The starting design was a 120-residue nanobody modelled against a largely helical surface of an archaeal DUF86 domain-containing protein. All structures and binding outcomes here were predicted by computation, and none was measured.

Target sequence: MKERDYASYIEDIIEHMNYSEEFIKCMTFEEFAKDKKTIFSVTKCIEIVGEATKHIPDSVREKYPEVPWREMAGIRDRLVHGYFKVNLEIIWMTVTQEFPELRPMIEKVLDDADI

Starting binder sequence: QWQLVESGGGLVQAGGSLRLSCTASGFTISTYIMAWYRQTAGNEREWVAFIGAGGDTGYAKSVKGRFTISRDNAKNTVYLQMNSLKPEDTAVYYCATREGGHYLMYLDHWGQGTPVTVSS

Numbering runs sequentially along each chain, without an antibody scheme. The binder's framework W47 lay against target F29 and E89, and framework K64 against target E30. F50 in CDR2 met target F29, W92 and M93, while I33 in CDR1 also rested on M93. In CDR3, R98 formed a salt bridge with target E98, and L104 sat against target E71, M72 and I75, with a backbone hydrogen bond to E98. Binder M105 and Y106 leaned on target M93 and R78, respectively. This design was the first reference, meaning the best so far, from which each candidate was made and against which it was judged.

With L104R/M105Y, predicted binding went down. No reliable pose emerged, so the new contacts were unknown. Arginine may have suited the nonpolar target M72 and I75 poorly, but the neighbouring CDR3 methionine was replaced too.

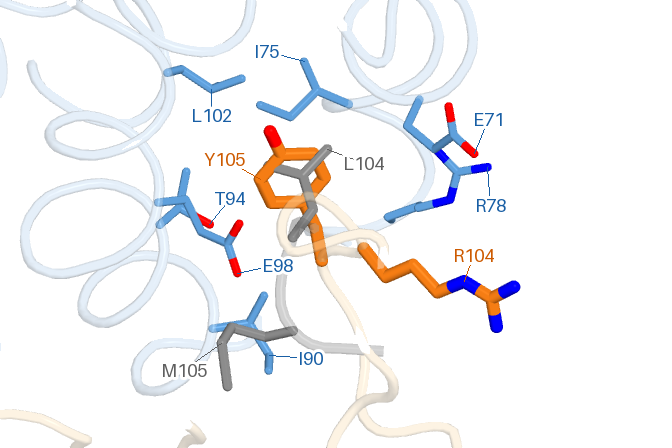
L104R/M105Y near target E71, I75, R78 and E98, with old side chains in gray, new ones in orange and target residues in blue. Each close-up shows one of several predicted models, with close polar atoms joined by dashes; the description keeps to bonds found in a majority of the models.

For the L104Y/M105Y candidate, computed affinity fell below that of the reference. Its placement was uncertain. Two aromatic rings may have been hard to fit where leucine had met target M72 and I75 and methionine had met target M93.

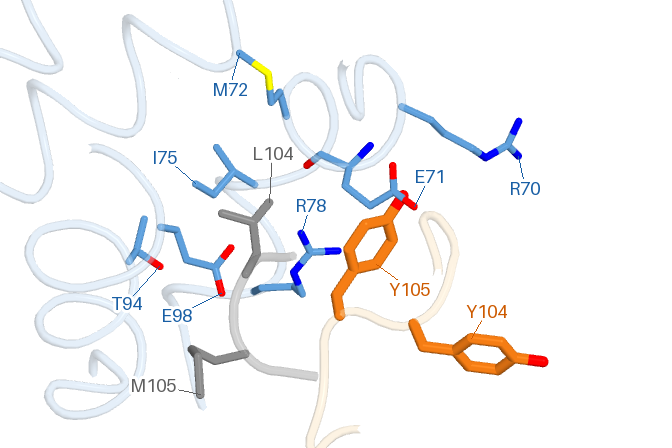
L104Y/M105Y laid onto the earlier pose, near target E71, M72, I75 and E98.

After D56F/G58D in CDR2, the binder was expected to hold the target more loosely. D56 had only grazed target W92 and Q97, and G58 target F29 and E30. An aspartate near E30 could have been repelled, though there was no dependable pose to confirm it.

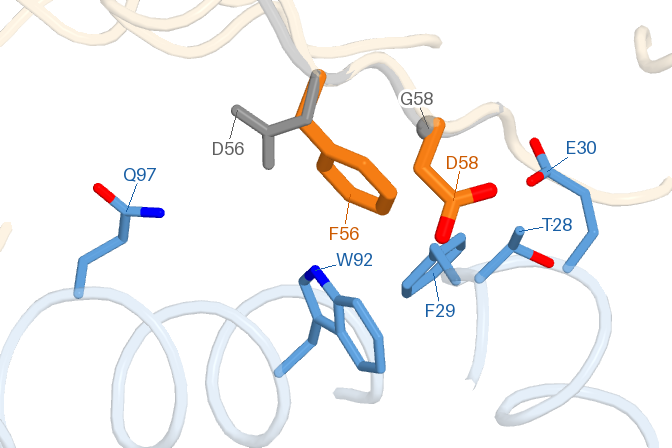
D56F/G58D laid onto the earlier pose, near target F29, E30, W92 and Q97.

The CDR3 pair Y103N/Y106E was predicted to weaken binding. Y103 had made only glancing contact with target P68 and E98, whereas Y106 had rested on target R78. Glutamate could in principle pair with arginine, but it lacks a ring's broad surface. The pose was unresolved, and the blame could not be divided.

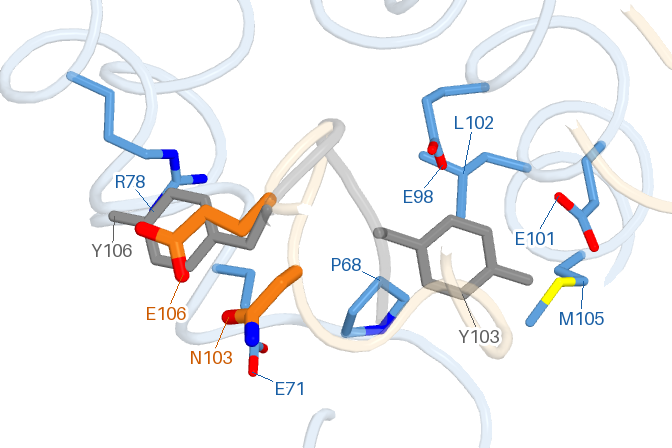
Y103N/Y106E near target P68, R78 and E98.

With F50L alone, modelled binding went down. The CDR2 phenylalanine had touched target F29, W92 and M93, and the leucine candidate could not be placed reliably. This suggested that the patch needed a ring's size or flat shape as well as hydrophobicity.

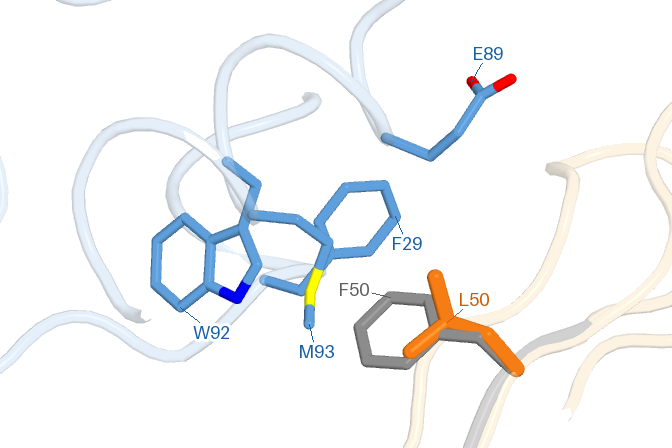
F50L laid onto the earlier pose, near target F29, W92 and M93.

For R98Y/H102K in CDR3, predicted affinity fell. Tyrosine could not reproduce the salt bridge to target E98, a residue that H102 had only brushed. The lysine apparently failed to make up for the lost charge, although the geometry was uncertain.

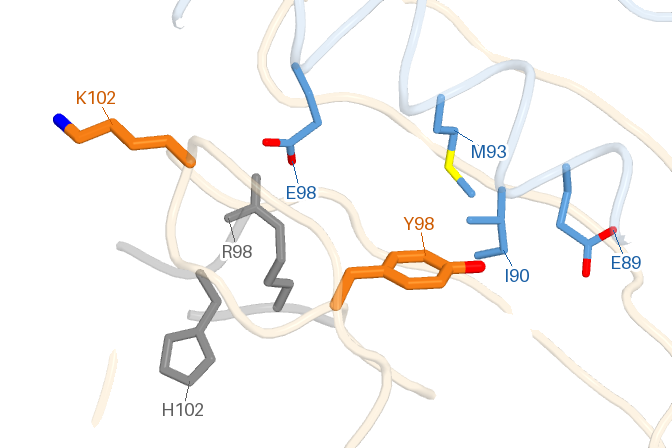
R98Y/H102K near target M93 and E98.

After G58M/L104M, the modelled hold was looser than the reference's, and the pose was unsettled. Added bulk beside target F29 and E30 could have been responsible, as could the loss of leucine's branched shape against target M72 and I75.

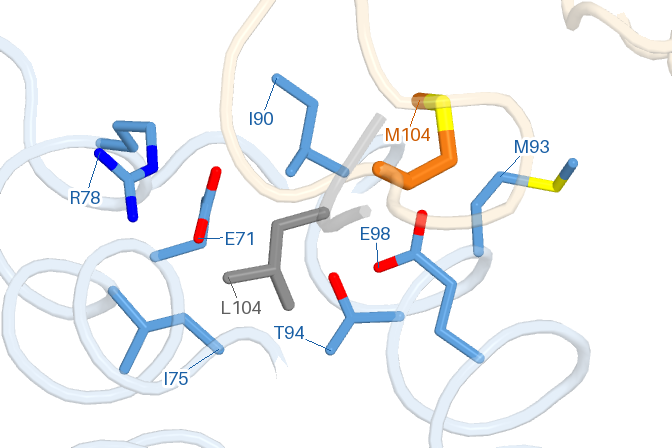
L104M near target E71, I75 and E98.

I33W in CDR1 was predicted to strengthen binding greatly. Isoleucine had reached only target M93, while tryptophan spread across W92, M93 and Q97. Elsewhere, binder Y37 gained a hydrogen bond to target E89, and binder M105 gained contact with target I75 and a backbone hydrogen bond to target E98, although binder F50 left M93. The broad indole probably covered surface that isoleucine could not reach. This candidate became the reference.

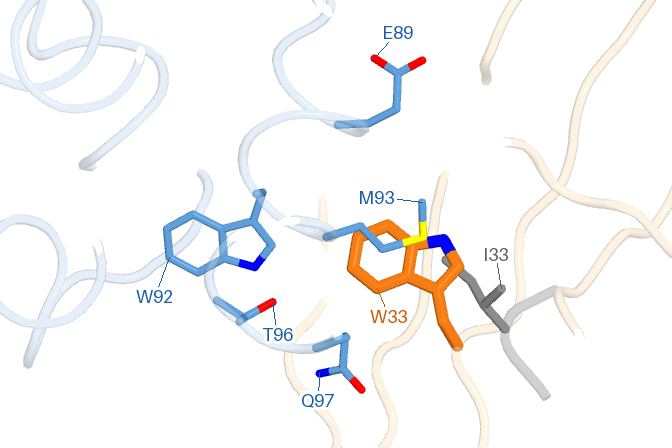
I33W near target W92, M93 and Q97.

With D56M/R98Y, computed binding went down sharply, and no trustworthy pose remained. In the new reference, binder D56 hydrogen-bonded to target W92, while binder R98 lay on target M93 and E98 and formed salt bridges with E98 and E101. Giving up both polar anchors was a plausible cause.

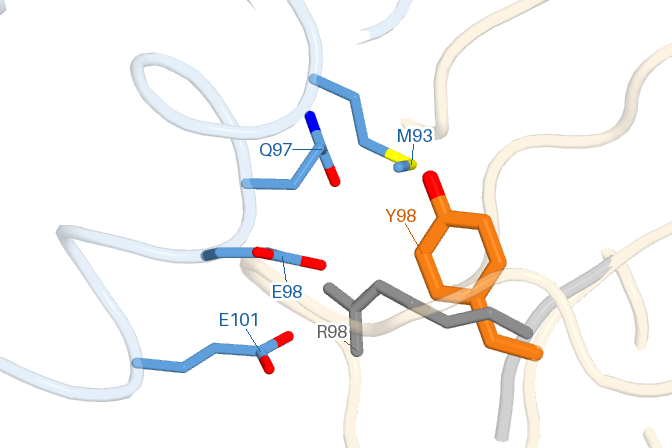
R98Y laid onto the earlier pose, near target M93, E98 and E101.

For Y103N/M105H in CDR3, predicted affinity rose. The local contacts did not explain this. Asparagine made no lasting contact where tyrosine had skimmed target E71 and E98. Histidine only brushed target E71 and R78, whereas methionine had lain against I75, I90 and T94 with a backbone hydrogen bond to E98.

The benefit may have come from a resettling of the interface. Binder G101 gained a backbone hydrogen bond to target E101, binder H102 bonded to the backbone of target E66, and binder F50 reached target E89 as Y37 lost its bond there. Both substitutions were carried forward.

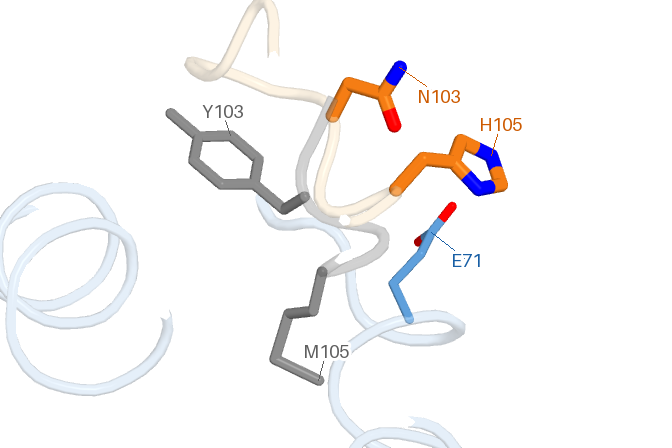
Y103N/M105H near target E71, with the old binder laid onto the new pose.

After G101I in CDR3, the binder was expected to hold on about as tightly as the reference. A backbone hydrogen bond to target E101 gave way to packing against target E101, L102 and M105. Gain and loss seemed to cancel, and glycine was kept.

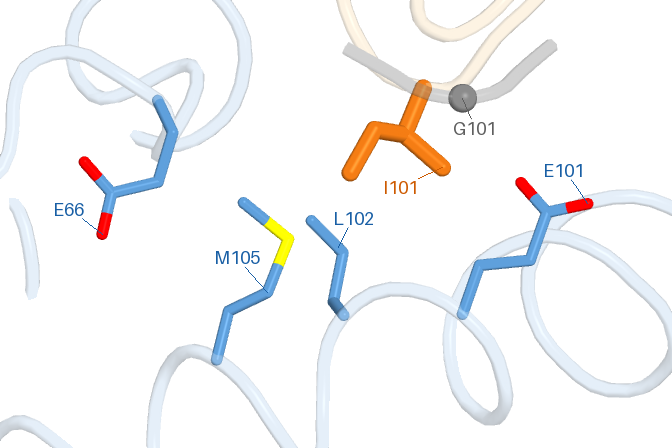
G101I near target E101, L102 and M105.

G100P/N103Y in CDR3 was predicted to strengthen binding. Where asparagine had lacked a steady partner, the returning tyrosine lay against target P68, E101, L102 and M105, a largely nonpolar patch suited to a ring. Proline lost glycine's faint contact with target E101 but may have stiffened the loop in a useful shape. The two effects were not separated.

Binder L104 gained contact with target I75 and a backbone hydrogen bond to E98, and binder W33 exchanged packing on target Q97 for a backbone hydrogen bond. Binder R98 left target M93, and binder G101 lost its bond to E101. This candidate became the reference.

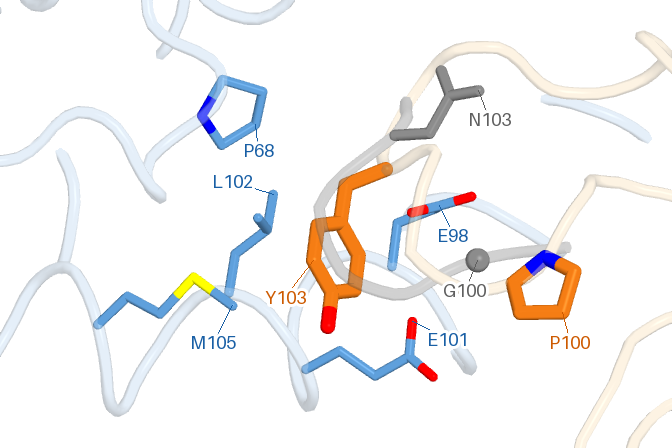
G100P/N103Y near target P68, E101, L102 and M105.

With Y59I/R98Y, predicted binding went down. Binder Y98 settled on target M93 without arginine's salt bridges to E98 and E101, and binder W33 lost its backbone bond to target Q97. In CDR2, Y59 had scarcely met target F29 and isoleucine made no stable contact, so the lost charge seemed the likelier cause.

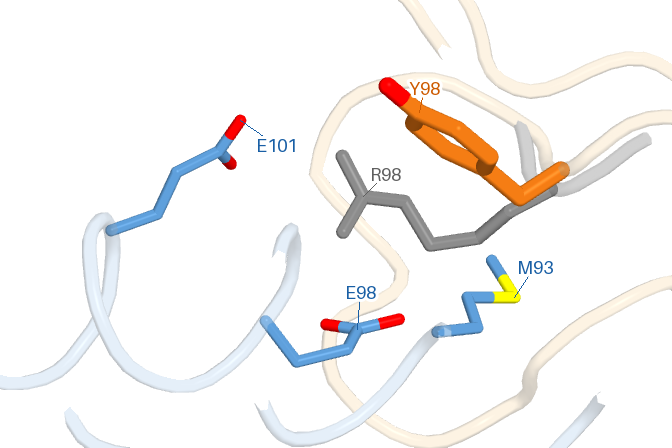
R98Y near target M93, E98 and E101.

For G58N in CDR2, computed affinity fell. Asparagine pressed against target F29, which glycine had only grazed, but binder F50 left F29 and E89 for target Q97. Binder W33 traded its backbone bond to Q97 for packing there and a hydrogen bond to target E98. The added side chain appeared to displace a better arrangement.

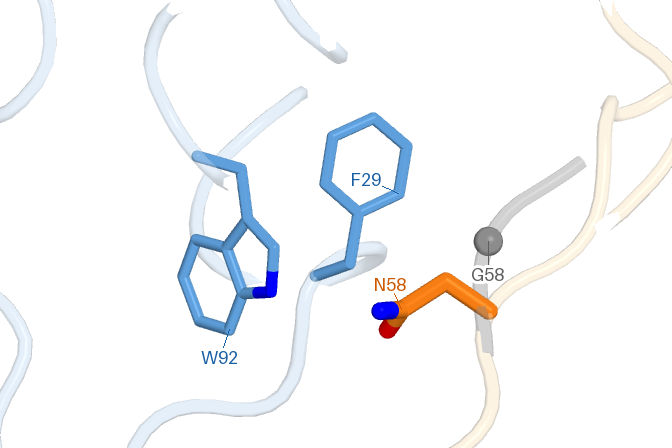
G58N near target F29 and W92.

After Y103K/L104E, the binder was predicted to hold on far more loosely and had no credible pose. Charges replaced two CDR3 side chains that together had covered target P68, M72, I75, L102 and M105. Burying charge there would probably be costly, and the glutamate may also have been repelled by target E71 and E98.

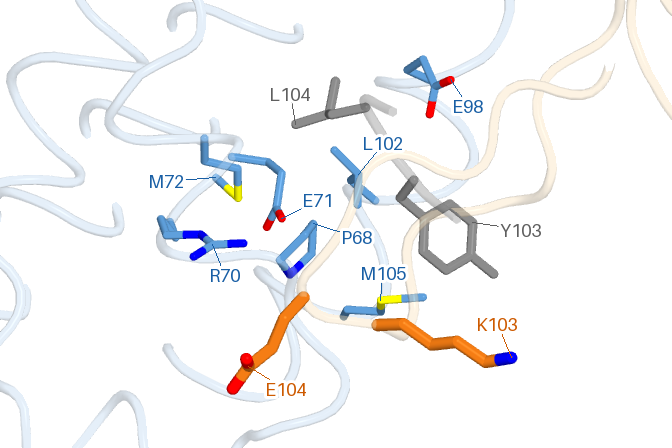
Y103K/L104E laid onto the earlier pose, near target P68, E71, M72, E98 and L102.

F50W was predicted to weaken binding. Tryptophan kept the contacts with target F29 and W92 but lost the one with E89. Taken with the leucine result, this suggested a site fitted to phenylalanine, where a larger ring was no advantage.

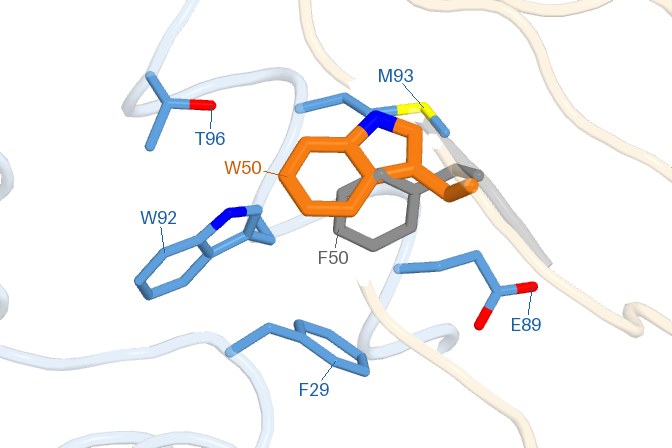
F50W near target F29, E89 and W92.

With W33L/Y103G, modelled binding went down. Leucine touched target M93 and Q97 but lacked tryptophan's contact with I90 and backbone bond to Q97. Glycine gave up tyrosine's patch and only skirted target P68 and E98. The binder's F50, D56 and L104 also lost their links to target E89, W92 and I75, respectively. New contacts from binder K64 to target E30 and binder G101 to target E101 apparently could not offset the removal of two aromatic side chains.

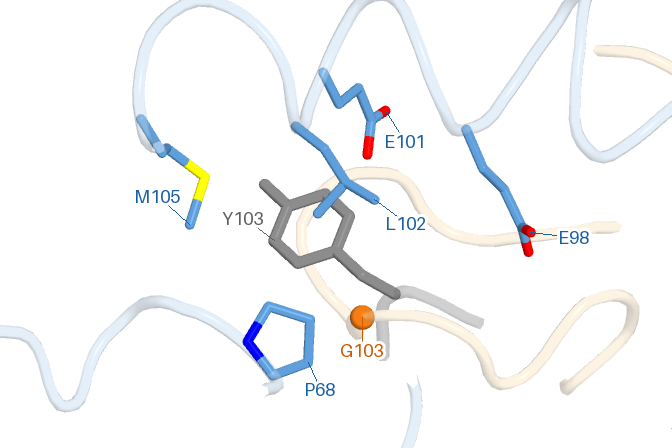
Y103G near target P68, E98, L102 and M105.

For F50R, predicted affinity fell steeply, and the complex could not be modelled with confidence. Target E89 offered a possible charge partner, but arginine was probably a poor replacement for a phenyl ring against target F29 and W92.

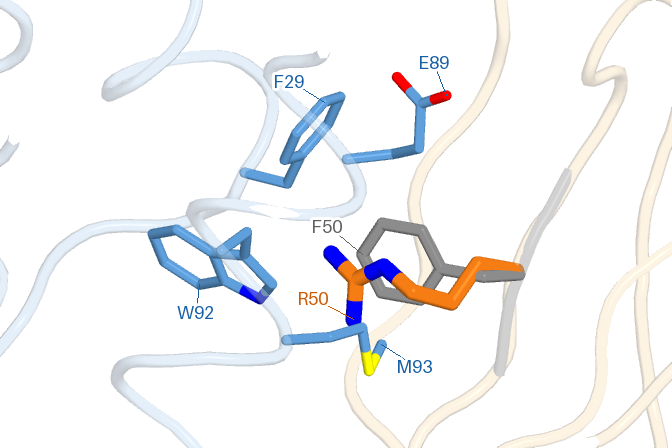
F50R laid onto the earlier pose, near target F29, E89 and W92.

After G58I/Y103F, the expected hold was looser than the reference's. Phenylalanine stayed on target E101, L102 and M105 but lost P68. Isoleucine met target F29 and W92, while binder F50 and W33 shifted just as they had with G58N. That repetition pointed to position 58, without excluding a cost from the missing hydroxyl.

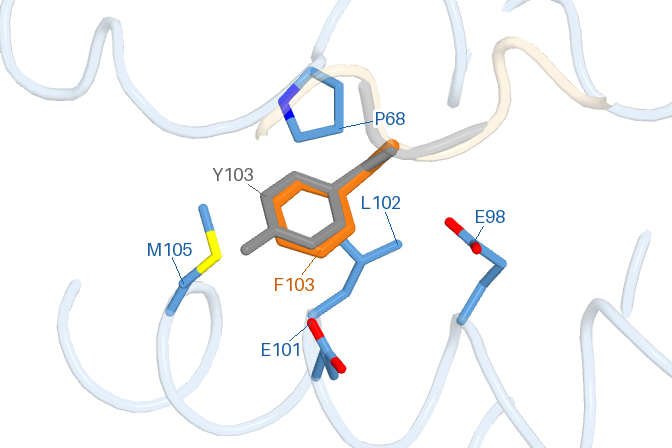
Y103F near target P68, E101, L102 and M105.

The best design overall carried I33W/G100P/M105H, with binder position 103 back at its original tyrosine. It was predicted to bind far better than the start, and its interface was modelled with confidence.

Final binder sequence: QWQLVESGGGLVQAGGSLRLSCTASGFTISTYWMAWYRQTAGNEREWVAFIGAGGDTGYAKSVKGRFTISRDNAKNTVYLQMNSLKPEDTAVYYCATREPGHYLHYLDHWGQGTPVTVSS

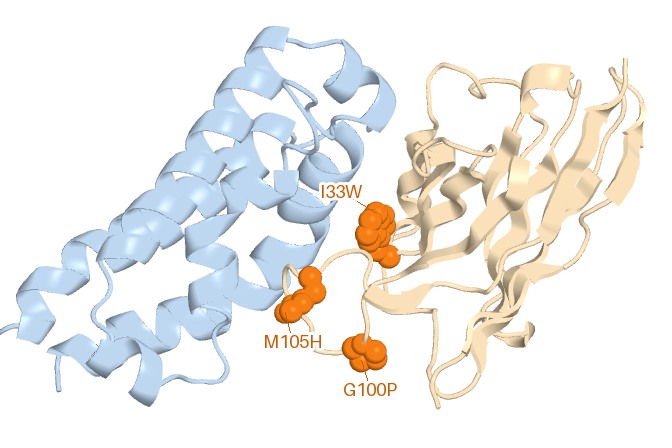
The whole final complex, with the target in pale blue, the binder in pale orange and the side chains that differ from the start as orange spheres.

The predictions favored a binder that covered the target's F29, W92 and M93 region with aromatic side chains. Tryptophan at binder position 33 gave the only gain traced to a single substitution. Phenylalanine at 50 outranked leucine, tryptophan and arginine, and glycine at 58 appeared to leave it room. In CDR3, they favored arginine at 98 facing target E98 and E101, leucine at 104 against target M72 and I75, and tyrosine at 103 against target P68, L102 and M105. The tyrosine's value seemed to depend on the surrounding loop, and all the evidence for these three positions, as for binder P100 and H105, came from paired substitutions.

The binder's W47, D56, K64 and Y106 completed the interface, with W47 on target F29 and E89, D56 bonded to W92, K64 paired with E30, and Y106 against R78, I90 and T94. None of these was varied alone. The predictions argued against charge at binder positions 50 and 104, a side chain at 58, and trading away the positive charge at 98.